Supplementary Note: Serial mutation of a minibinder against a NUDIX hydrolase

The binder covers a mixed surface of its target, in which exposed strands, helical segments and connecting loops bring nonpolar, acidic and polar side chains close together. The target is a NUDIX hydrolase from Thalassobacillus, and the sequence shown may be one domain of it. The binder is a 75-residue minibinder. Structures and effects on binding alike were computed, by a model that predicts the complex and scores its interface; nothing was measured.

Target sequence: MNLDAIMTKMKNHTPSILGKQRLKPFSILLPLIEKDGELHLLFEVRSHNIRQPGEVCFPGGKKDAEDKHDKDTAVRESMEELGVDDQDIEQVFPLGQLIGSMDMRVNTYVGFINRPLNAIVPNPDEVGEVFTVPLSFFLNHEPEVHYVTLEVKPADDFPYELIPNGRNYNWRPRQMEEYFYIYGEKVIWGLTARVLYHFIDILREETG

Starting binder sequence: MTLTDSYKNARGNDRSVRVDGLDRSDVERLSSVRATLSDDRTVKATVLTATNKGFFVFFKDPDGLYEIKLFRFER

The predicted pose of the binder on its target:
């Protein structure tokens, strides 16, 4: 391959996040819902019948073959898990992508469920319960911040002879913040709290 | 028309928000409204969403607390 062929490929290339194609695509919906004249976020508590039982999460899941776009995944999973129709889910806007959770790429959306809370019918195979929190609670309360240390453990057959300083290479540990929102007996943390933190941060931004 | 909501904020203080001069037909097109707070300031309050029942307004009250209030279309 000569220089002209290389430069032609680069001219036609659309930049993206390197390695994005290898990440497993997930989508979630942050569902806004009206309760008692207030705007709430709706959360699920995962069923005991599925992976990570009892954890607080937003509706969502893996992209399916029938989904044309990542947004369709968020809507479809919300319909299945909450027992609502696609007509009930309105004003669905992208929030952003969460990248860095191992091998996952999480596309996040915010939308409004135009259905009374008492008409939400969670799928008991996936959802143990649902609950809501006033959006104003998150706007007016900071999460607790705690830290997890991430350390590098090279594989047993890692080729130390190929890198400077070999086995003495300085694998700098990293700290990762974990946010905790506490509402009554409910604890929202991990991925769910991280997405929520950024959503609230965006809402607080003054424009204009 | 004039829409007012009187409420107790998270610090326990009585507060109000008033939105004046809206035509009902225009609200669904707006991204913000002018709102008068209980301390008589006029602020640019964000319209978060409009439903078939009304619209939610987001603003910061005189105590610096973020508030979301529902104003209904039908009365």

In the starting model, binder strands 4, 5 and 6 supplied the interface. On strand 4, L48 lay against target L39, T49 and the backbone of A50 hydrogen-bonded to target Q91, and T51 touched target F112. On strand 5, F56 met target E34, E38 and L39, while F58 met target L139. On strand 6, Y66 and I68 covered the target's helical side around L135, L139, N140 and R204, and R72 formed a salt bridge with target E34. Each trial below altered the best design so far, called the parent.

Trial 1. The mutation K60→Y, on binder strand 5, was predicted to diminish binding, and the parent was kept. K60 had made no lasting contact with the target. With Y60 the model could not place the binder reliably, so no new contacts can be read, and the old ones do not explain the result.

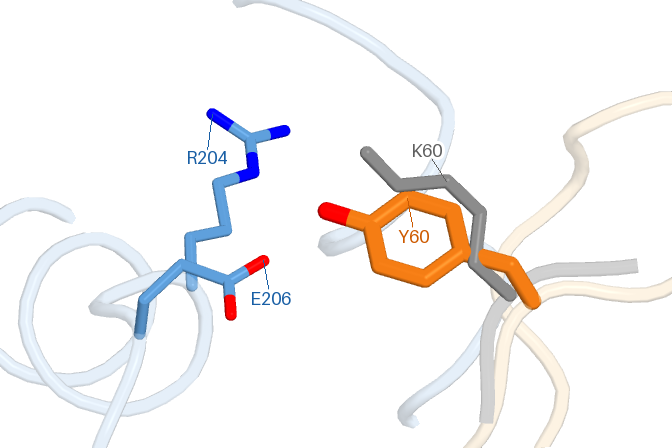
Close-up of K60→Y, with the old side chain in gray, the new one in orange and target residues R204 and E206 in blue. These views use one predicted model apiece and draw its polar contacts as dashes; only those that persist from model to model count as bonds in the text.

Trial 2. The mutation F56→H, also on strand 5, ranked worse than the parent, which stayed in place. F56 had packed against target E34, E38 and L39. The H56 complex had no dependable placement, so its contacts are unknown. One inference is that the more polar histidine ring was a poorer partner for L39.

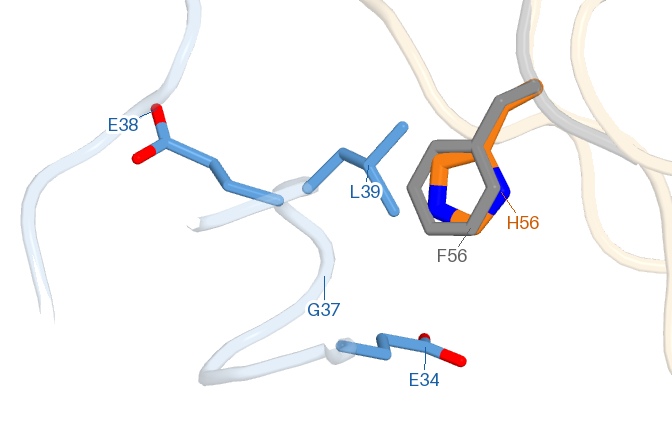
Close-up of F56→H with target residues E34, G37, E38 and L39.

Trial 3. The mutation F56→N came out behind the parent in the prediction and was not carried forward. It replaced the same phenylalanine, beside target E34, E38 and L39, with a small polar amide. Again the model gave no trustworthy arrangement to inspect. The loss of a large nonpolar side chain next to L39 probably contributed.

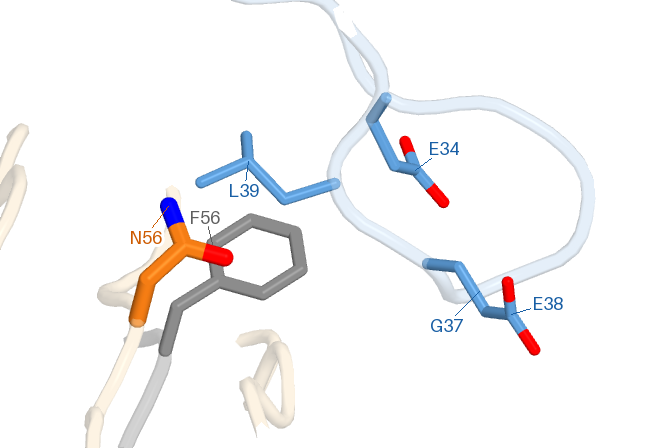
Close-up of F56→N with target residues E34, G37, E38 and L39.

Trial 4. The mutation R29→V, in a binder loop, was predicted to boost binding by a large margin and was retained, so the parent now carried V29. R29 had made no steady contact, whereas V29 packed on target Q91 and F93. Nearby, L30 also reached F93, and F56 added contact with target G37. The salt bridge to target E34 passed from R72 to K53, and L70 lost its contact with G37. A likely reason for the gain is that uncharged, nonpolar valine suits the neighborhood of F93 better than arginine does.

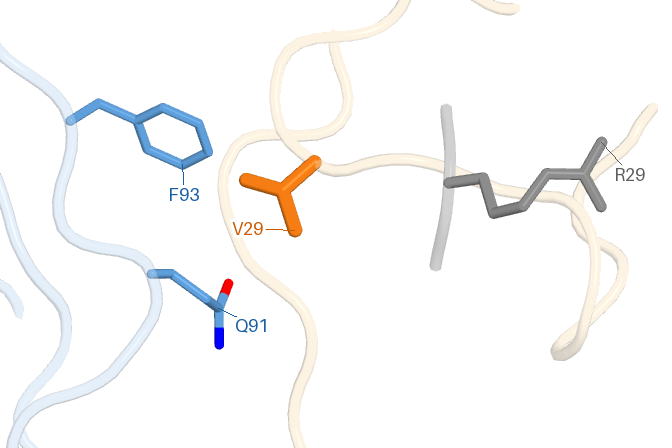
Close-up of R29→V, the old binder laid onto the new pose, with target residues Q91 and F93.

Trial 5. For the mutation T49→V, on strand 4, predicted affinity increased, and V49 joined V29 in the parent. T49 had packed on target L39 and F112, and V49 kept both contacts. Elsewhere, F58 gained contact with target T207. Valine is close to threonine in size but lacks its hydroxyl, so the gain may reflect a less polar side chain between two nonpolar target residues.

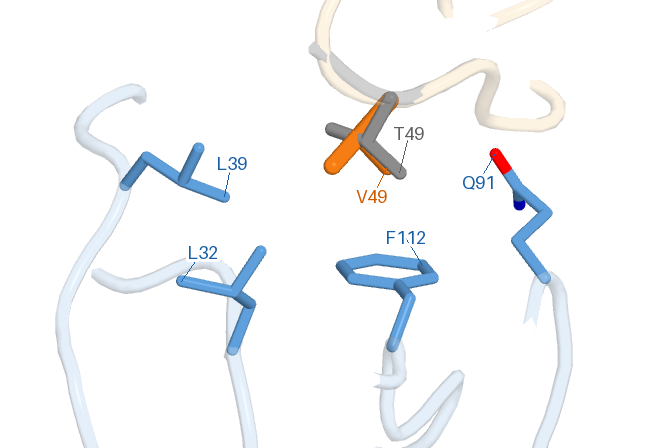
Close-up of T49→V with target residues L32, L39, Q91 and F112.

Trial 6. The mutation F56→Y ranked worse, and F56 was kept. Y56 preserved the packing on target E34, G37, E38 and L39, and its side chain added hydrogen bonds to E34 and to the backbone of G37. At the other end of the interface, L65 gained contact with target N140, while I68 exchanged L39 for S136. These contacts do not explain the decline: the extra hydrogen bonds brought no predicted benefit.

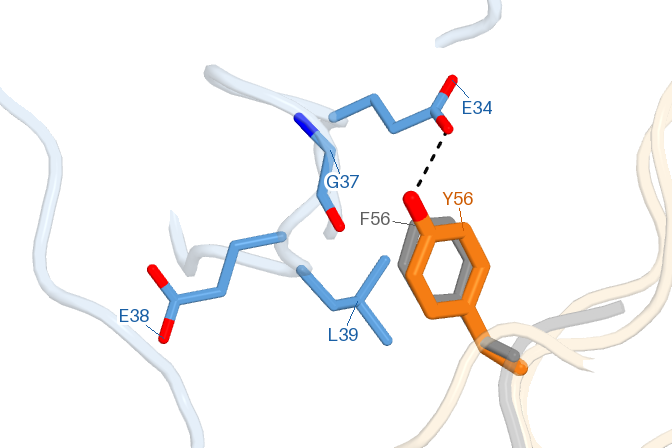
Close-up of F56→Y with target residues E34, G37, E38 and L39.

Trial 7. With the mutation V49→M, predicted affinity decreased, and the parent kept V49. The longer methionine still packed on target L39 and F112 and also reached L32 and Q91. L70 regained target G37, but F58 lost T207. More contact at position 49 therefore did not mean a better prediction. The longer side chain may simply have fitted less well than valine, although the contacts alone do not settle this.

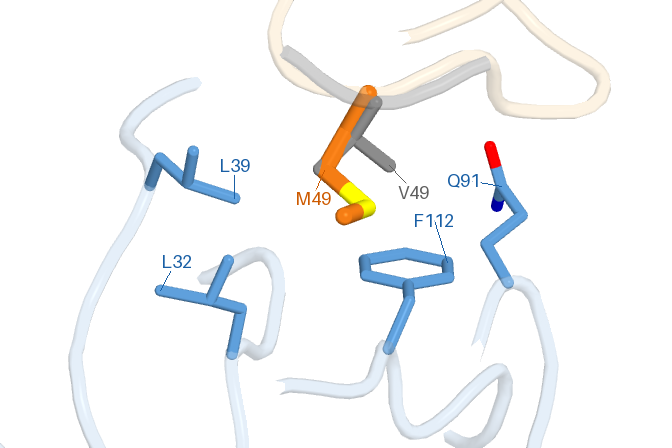
Close-up of V49→M with target residues L32, L39, Q91 and F112.

Trial 8. Two mutations were made together, L30→I on strand 3 and V43→I on strand 4. The pair came out behind in the prediction, and neither was kept. I30 still packed on target F93, as L30 had. V43 had only grazed target G208, and I43 lost even that. All these side chains are nonpolar, and the small change in contact does not account for the result. Nor can the loss be assigned to either mutation.

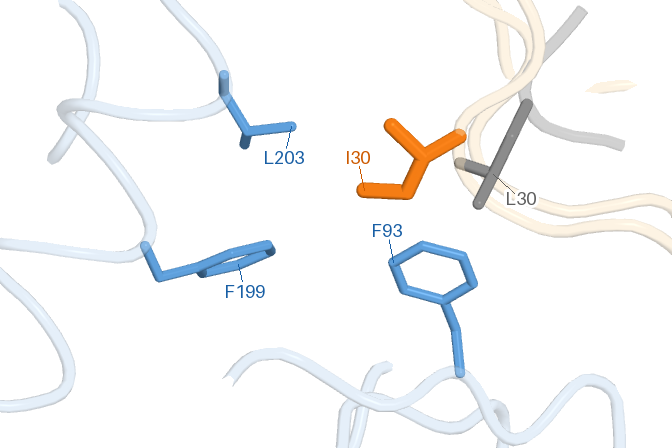
Close-up of L30→I with target residues F93, F199 and L203.

Trial 9. The paired mutations were L3→T, in a loop, and F58→L, on strand 5. Together they were predicted to boost binding, and both entered the parent beside V29 and V49. Neither L3 nor T3 touched the target steadily. L58 kept the packing of F58 on target L139, L203 and T207. K44 gained a side-chain hydrogen bond to the backbone of target E206, packing on E206, and a backbone-to-backbone hydrogen bond with G208, while Y66 lost its packing on N140. The new K44 contacts may have helped, but the trial does not show which mutation mattered.

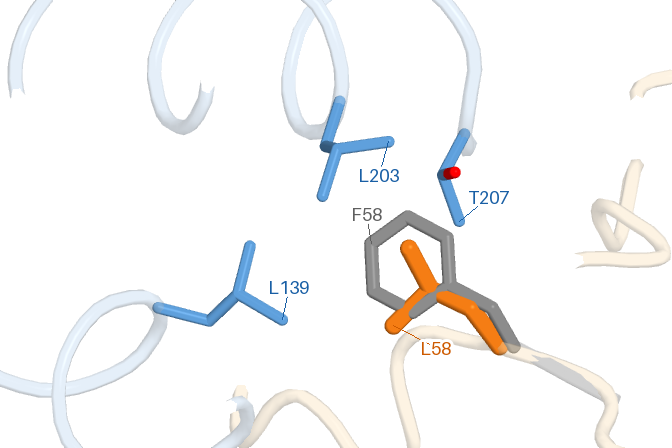
Close-up of F58→L with target residues L139, L203 and T207.

Trial 10. The mutations K60→I, on strand 5, and Y66→F, on strand 6, were tested together and left the prediction about level with the parent, which was retained. K60 had only brushed target T207, whereas I60 packed on it. F66 kept its packing on target L139 and R204 and its backbone hydrogen bond to N140, but no longer touched T207. K44 lost its packing on E206. These small exchanges may have offset one another, and the separate effects remain unknown.

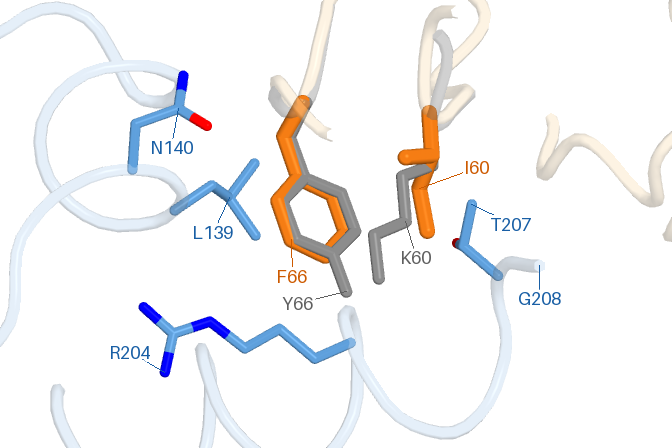
Close-up of Y66→F and K60→I with target residues L139, N140, R204, T207 and G208.

Trial 11. The mutation F56→N was tried again, now in the improved parent, and again ranked worse. F56 stayed. This time the complex could be inspected: N56 kept only L39 of the contacts F56 had made with target E34, G37, E38 and L39. K44 also lost its side-chain hydrogen bond and packing at E206. A small, polar side chain was probably a poor substitute for the broad nonpolar ring.

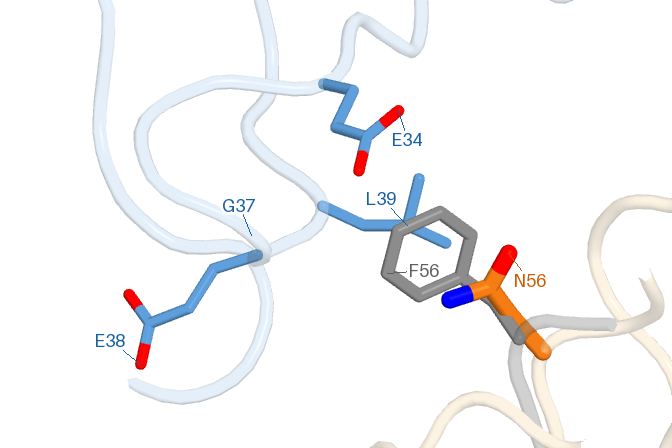
Close-up of F56→N with target residues E34, G37, E38 and L39.

Trial 12. The mutation V49→I made essentially no difference to predicted binding, so V49 remained. I49 held on to target F112 but exchanged L39 for L32 and Q91. Valine and isoleucine are both nonpolar and branched, which may be why the model treated them as near equals here.

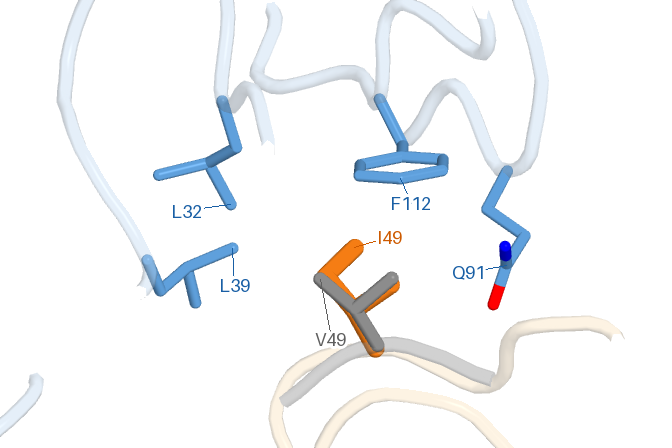
Close-up of V49→I with target residues L32, L39, Q91 and F112.

Trial 13. The mutation V49→E was predicted to diminish binding severely, and it was dropped. E49 retained contact with target F112 but lost L39, and the K44 contacts with target E206 and G208 disappeared. A negative charge is a poor match for the nonpolar L39 and F112, which is the likeliest reason for the size of the drop.

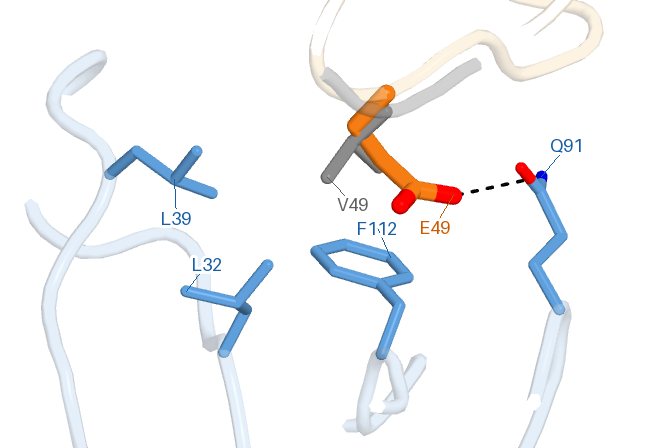
Close-up of V49→E with target residues L32, L39, Q91 and F112.

Trial 14. The mutations L30→Q, on strand 3, and F56→M, on strand 5, were introduced together and ranked far worse than the parent, which was unchanged. Q30 still packed on target F93. M56 kept E38 and L39 but lost E34 and G37, and K44 let go of E206 and G208. Polar glutamine beside F93 and the loss of the aromatic ring are both plausible causes, but the pair cannot be separated.

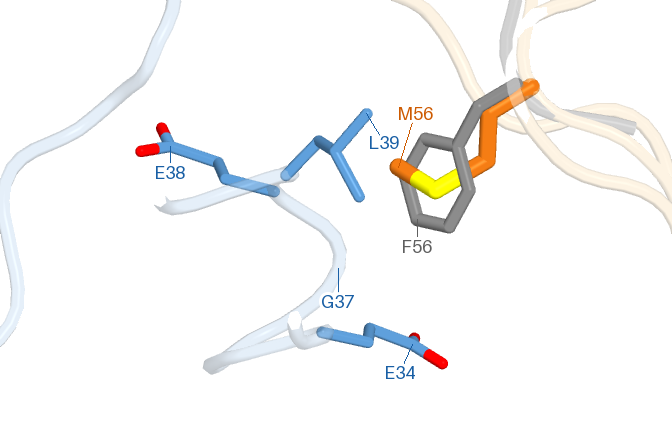
Close-up of F56→M with target residues E34, G37, E38 and L39.

Trial 15. For the mutation F56→I, predicted affinity decreased sharply, and F56 was kept. I56 packed only on target L39, giving up E34, G37 and E38. Y66 recovered contact with N140, but K44 lost its contacts with E206 and G208. Isoleucine is nonpolar, so greasiness alone was evidently not enough; the smaller, non-aromatic side chain probably covered too little of this patch.

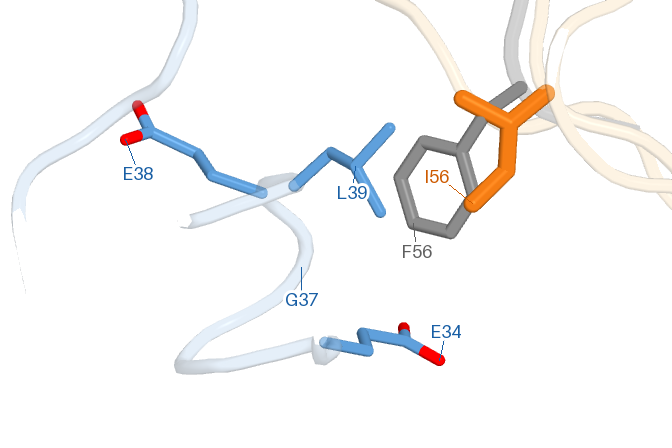
Close-up of F56→I with target residues E34, G37, E38 and L39.

Trial 16. The mutation L58→G, on strand 5, came out far behind the parent in the prediction and was rejected. L58 had packed on target L139, L203 and T207, and G58 touched none of them steadily. L65 and Y66 gained contact with N140, and L70 with G37, while K44 lost E206 and G208. Glycine has no side chain to fill the space leucine had occupied, which probably outweighed the gains.

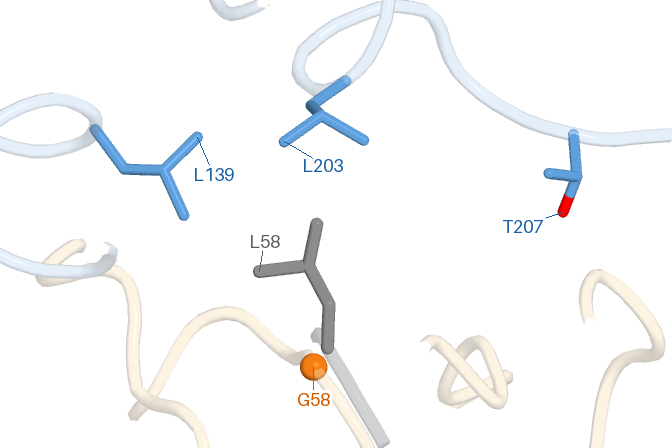
Close-up of L58→G with target residues L139, L203 and T207.

Trial 17. The mutation F56→S was predicted to weaken binding greatly, leaving the parent as it was. S56 made only a marginal contact with target L39, and those with E34, G37 and E38 were gone. The K44 contacts with E206 and G208 were lost too. Serine is both small and polar, so it probably could not replace the phenylalanine ring.

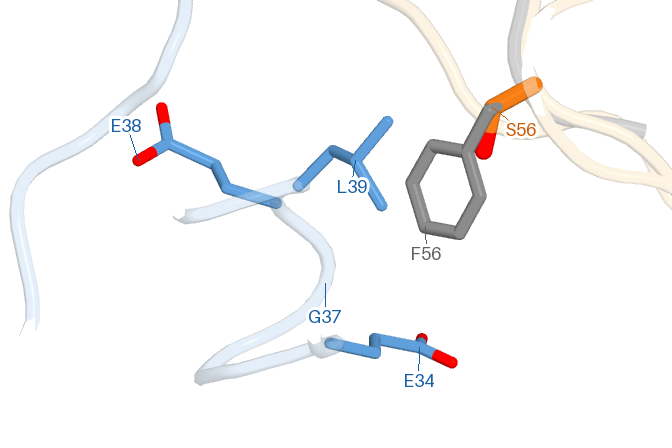
Close-up of F56→S with target residues E34, G37, E38 and L39.

Trial 18. The mutation Y66→G, on strand 6, ranked about the same as the parent and was not adopted. G66 lost the packing on target L139, R204 and T207 but kept the backbone hydrogen bond to N140. L65 gained N140, while T46 lost its side-chain hydrogen bonds to T207 and the backbone of E206, and K44 lost its backbone bond with G208. The retained backbone bond may have helped, though these losses would have suggested a decline.

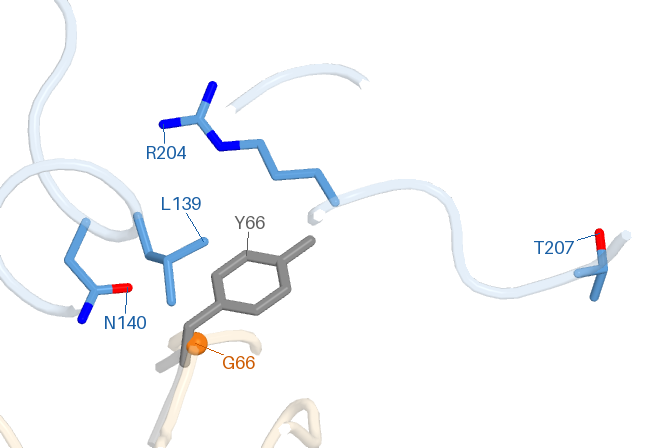
Close-up of Y66→G with target residues L139, N140, R204 and T207.

The best design overall was the parent set in trial 9, carrying L3→T, R29→V, T49→V and F58→L. It ranked far better than the starting design, with a confidently predicted interface.

Final binder sequence: MTTTDSYKNARGNDRSVRVDGLDRSDVEVLSSVRATLSDDRTVKATVLVATNKGFFVLFKDPDGLYEIKLFRFER

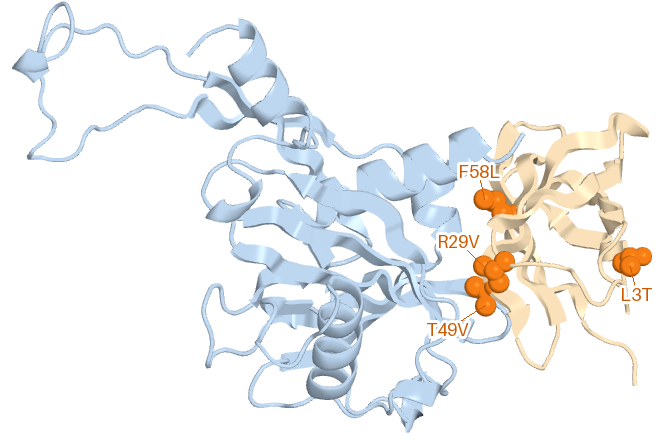
The whole final complex, with the target in pale blue, the binder in pale orange and the side chains that differ from the start as orange spheres.

What this target wants from a binder, as far as the predictions show, is a well-matched nonpolar core with polar contacts around it. Position 56 is the most demanding. The predictions favor phenylalanine against target E34, G37, E38 and L39; histidine, asparagine, tyrosine, isoleucine and serine all ranked lower, as did methionine when paired with L30→Q. Position 49, facing L39 and F112, favors a compact, branched nonpolar side chain: valine outranked threonine and methionine, isoleucine was equivalent, and glutamate should be avoided.

Position 58 needs a nonpolar side chain against L139, L203 and T207. Leucine served well and glycine poorly, but leucine's advantage over phenylalanine is uncertain because L3→T came with it. At position 29, valine near Q91 and F93 was strongly preferred to arginine. L30 beside F93 is best left alone, though its substitutions were never tested singly. Position 66 appears tolerant, since its side chain could be removed at little predicted cost.

Around this core, K53 pairs with acidic E34, while K44 and T46 make polar contacts near E206. None of these three was mutated, so their importance is only suggested. Above all, the predictions favor fit over contact for its own sake: tyrosine at 56 and methionine at 49 each gained contacts and still ranked lower.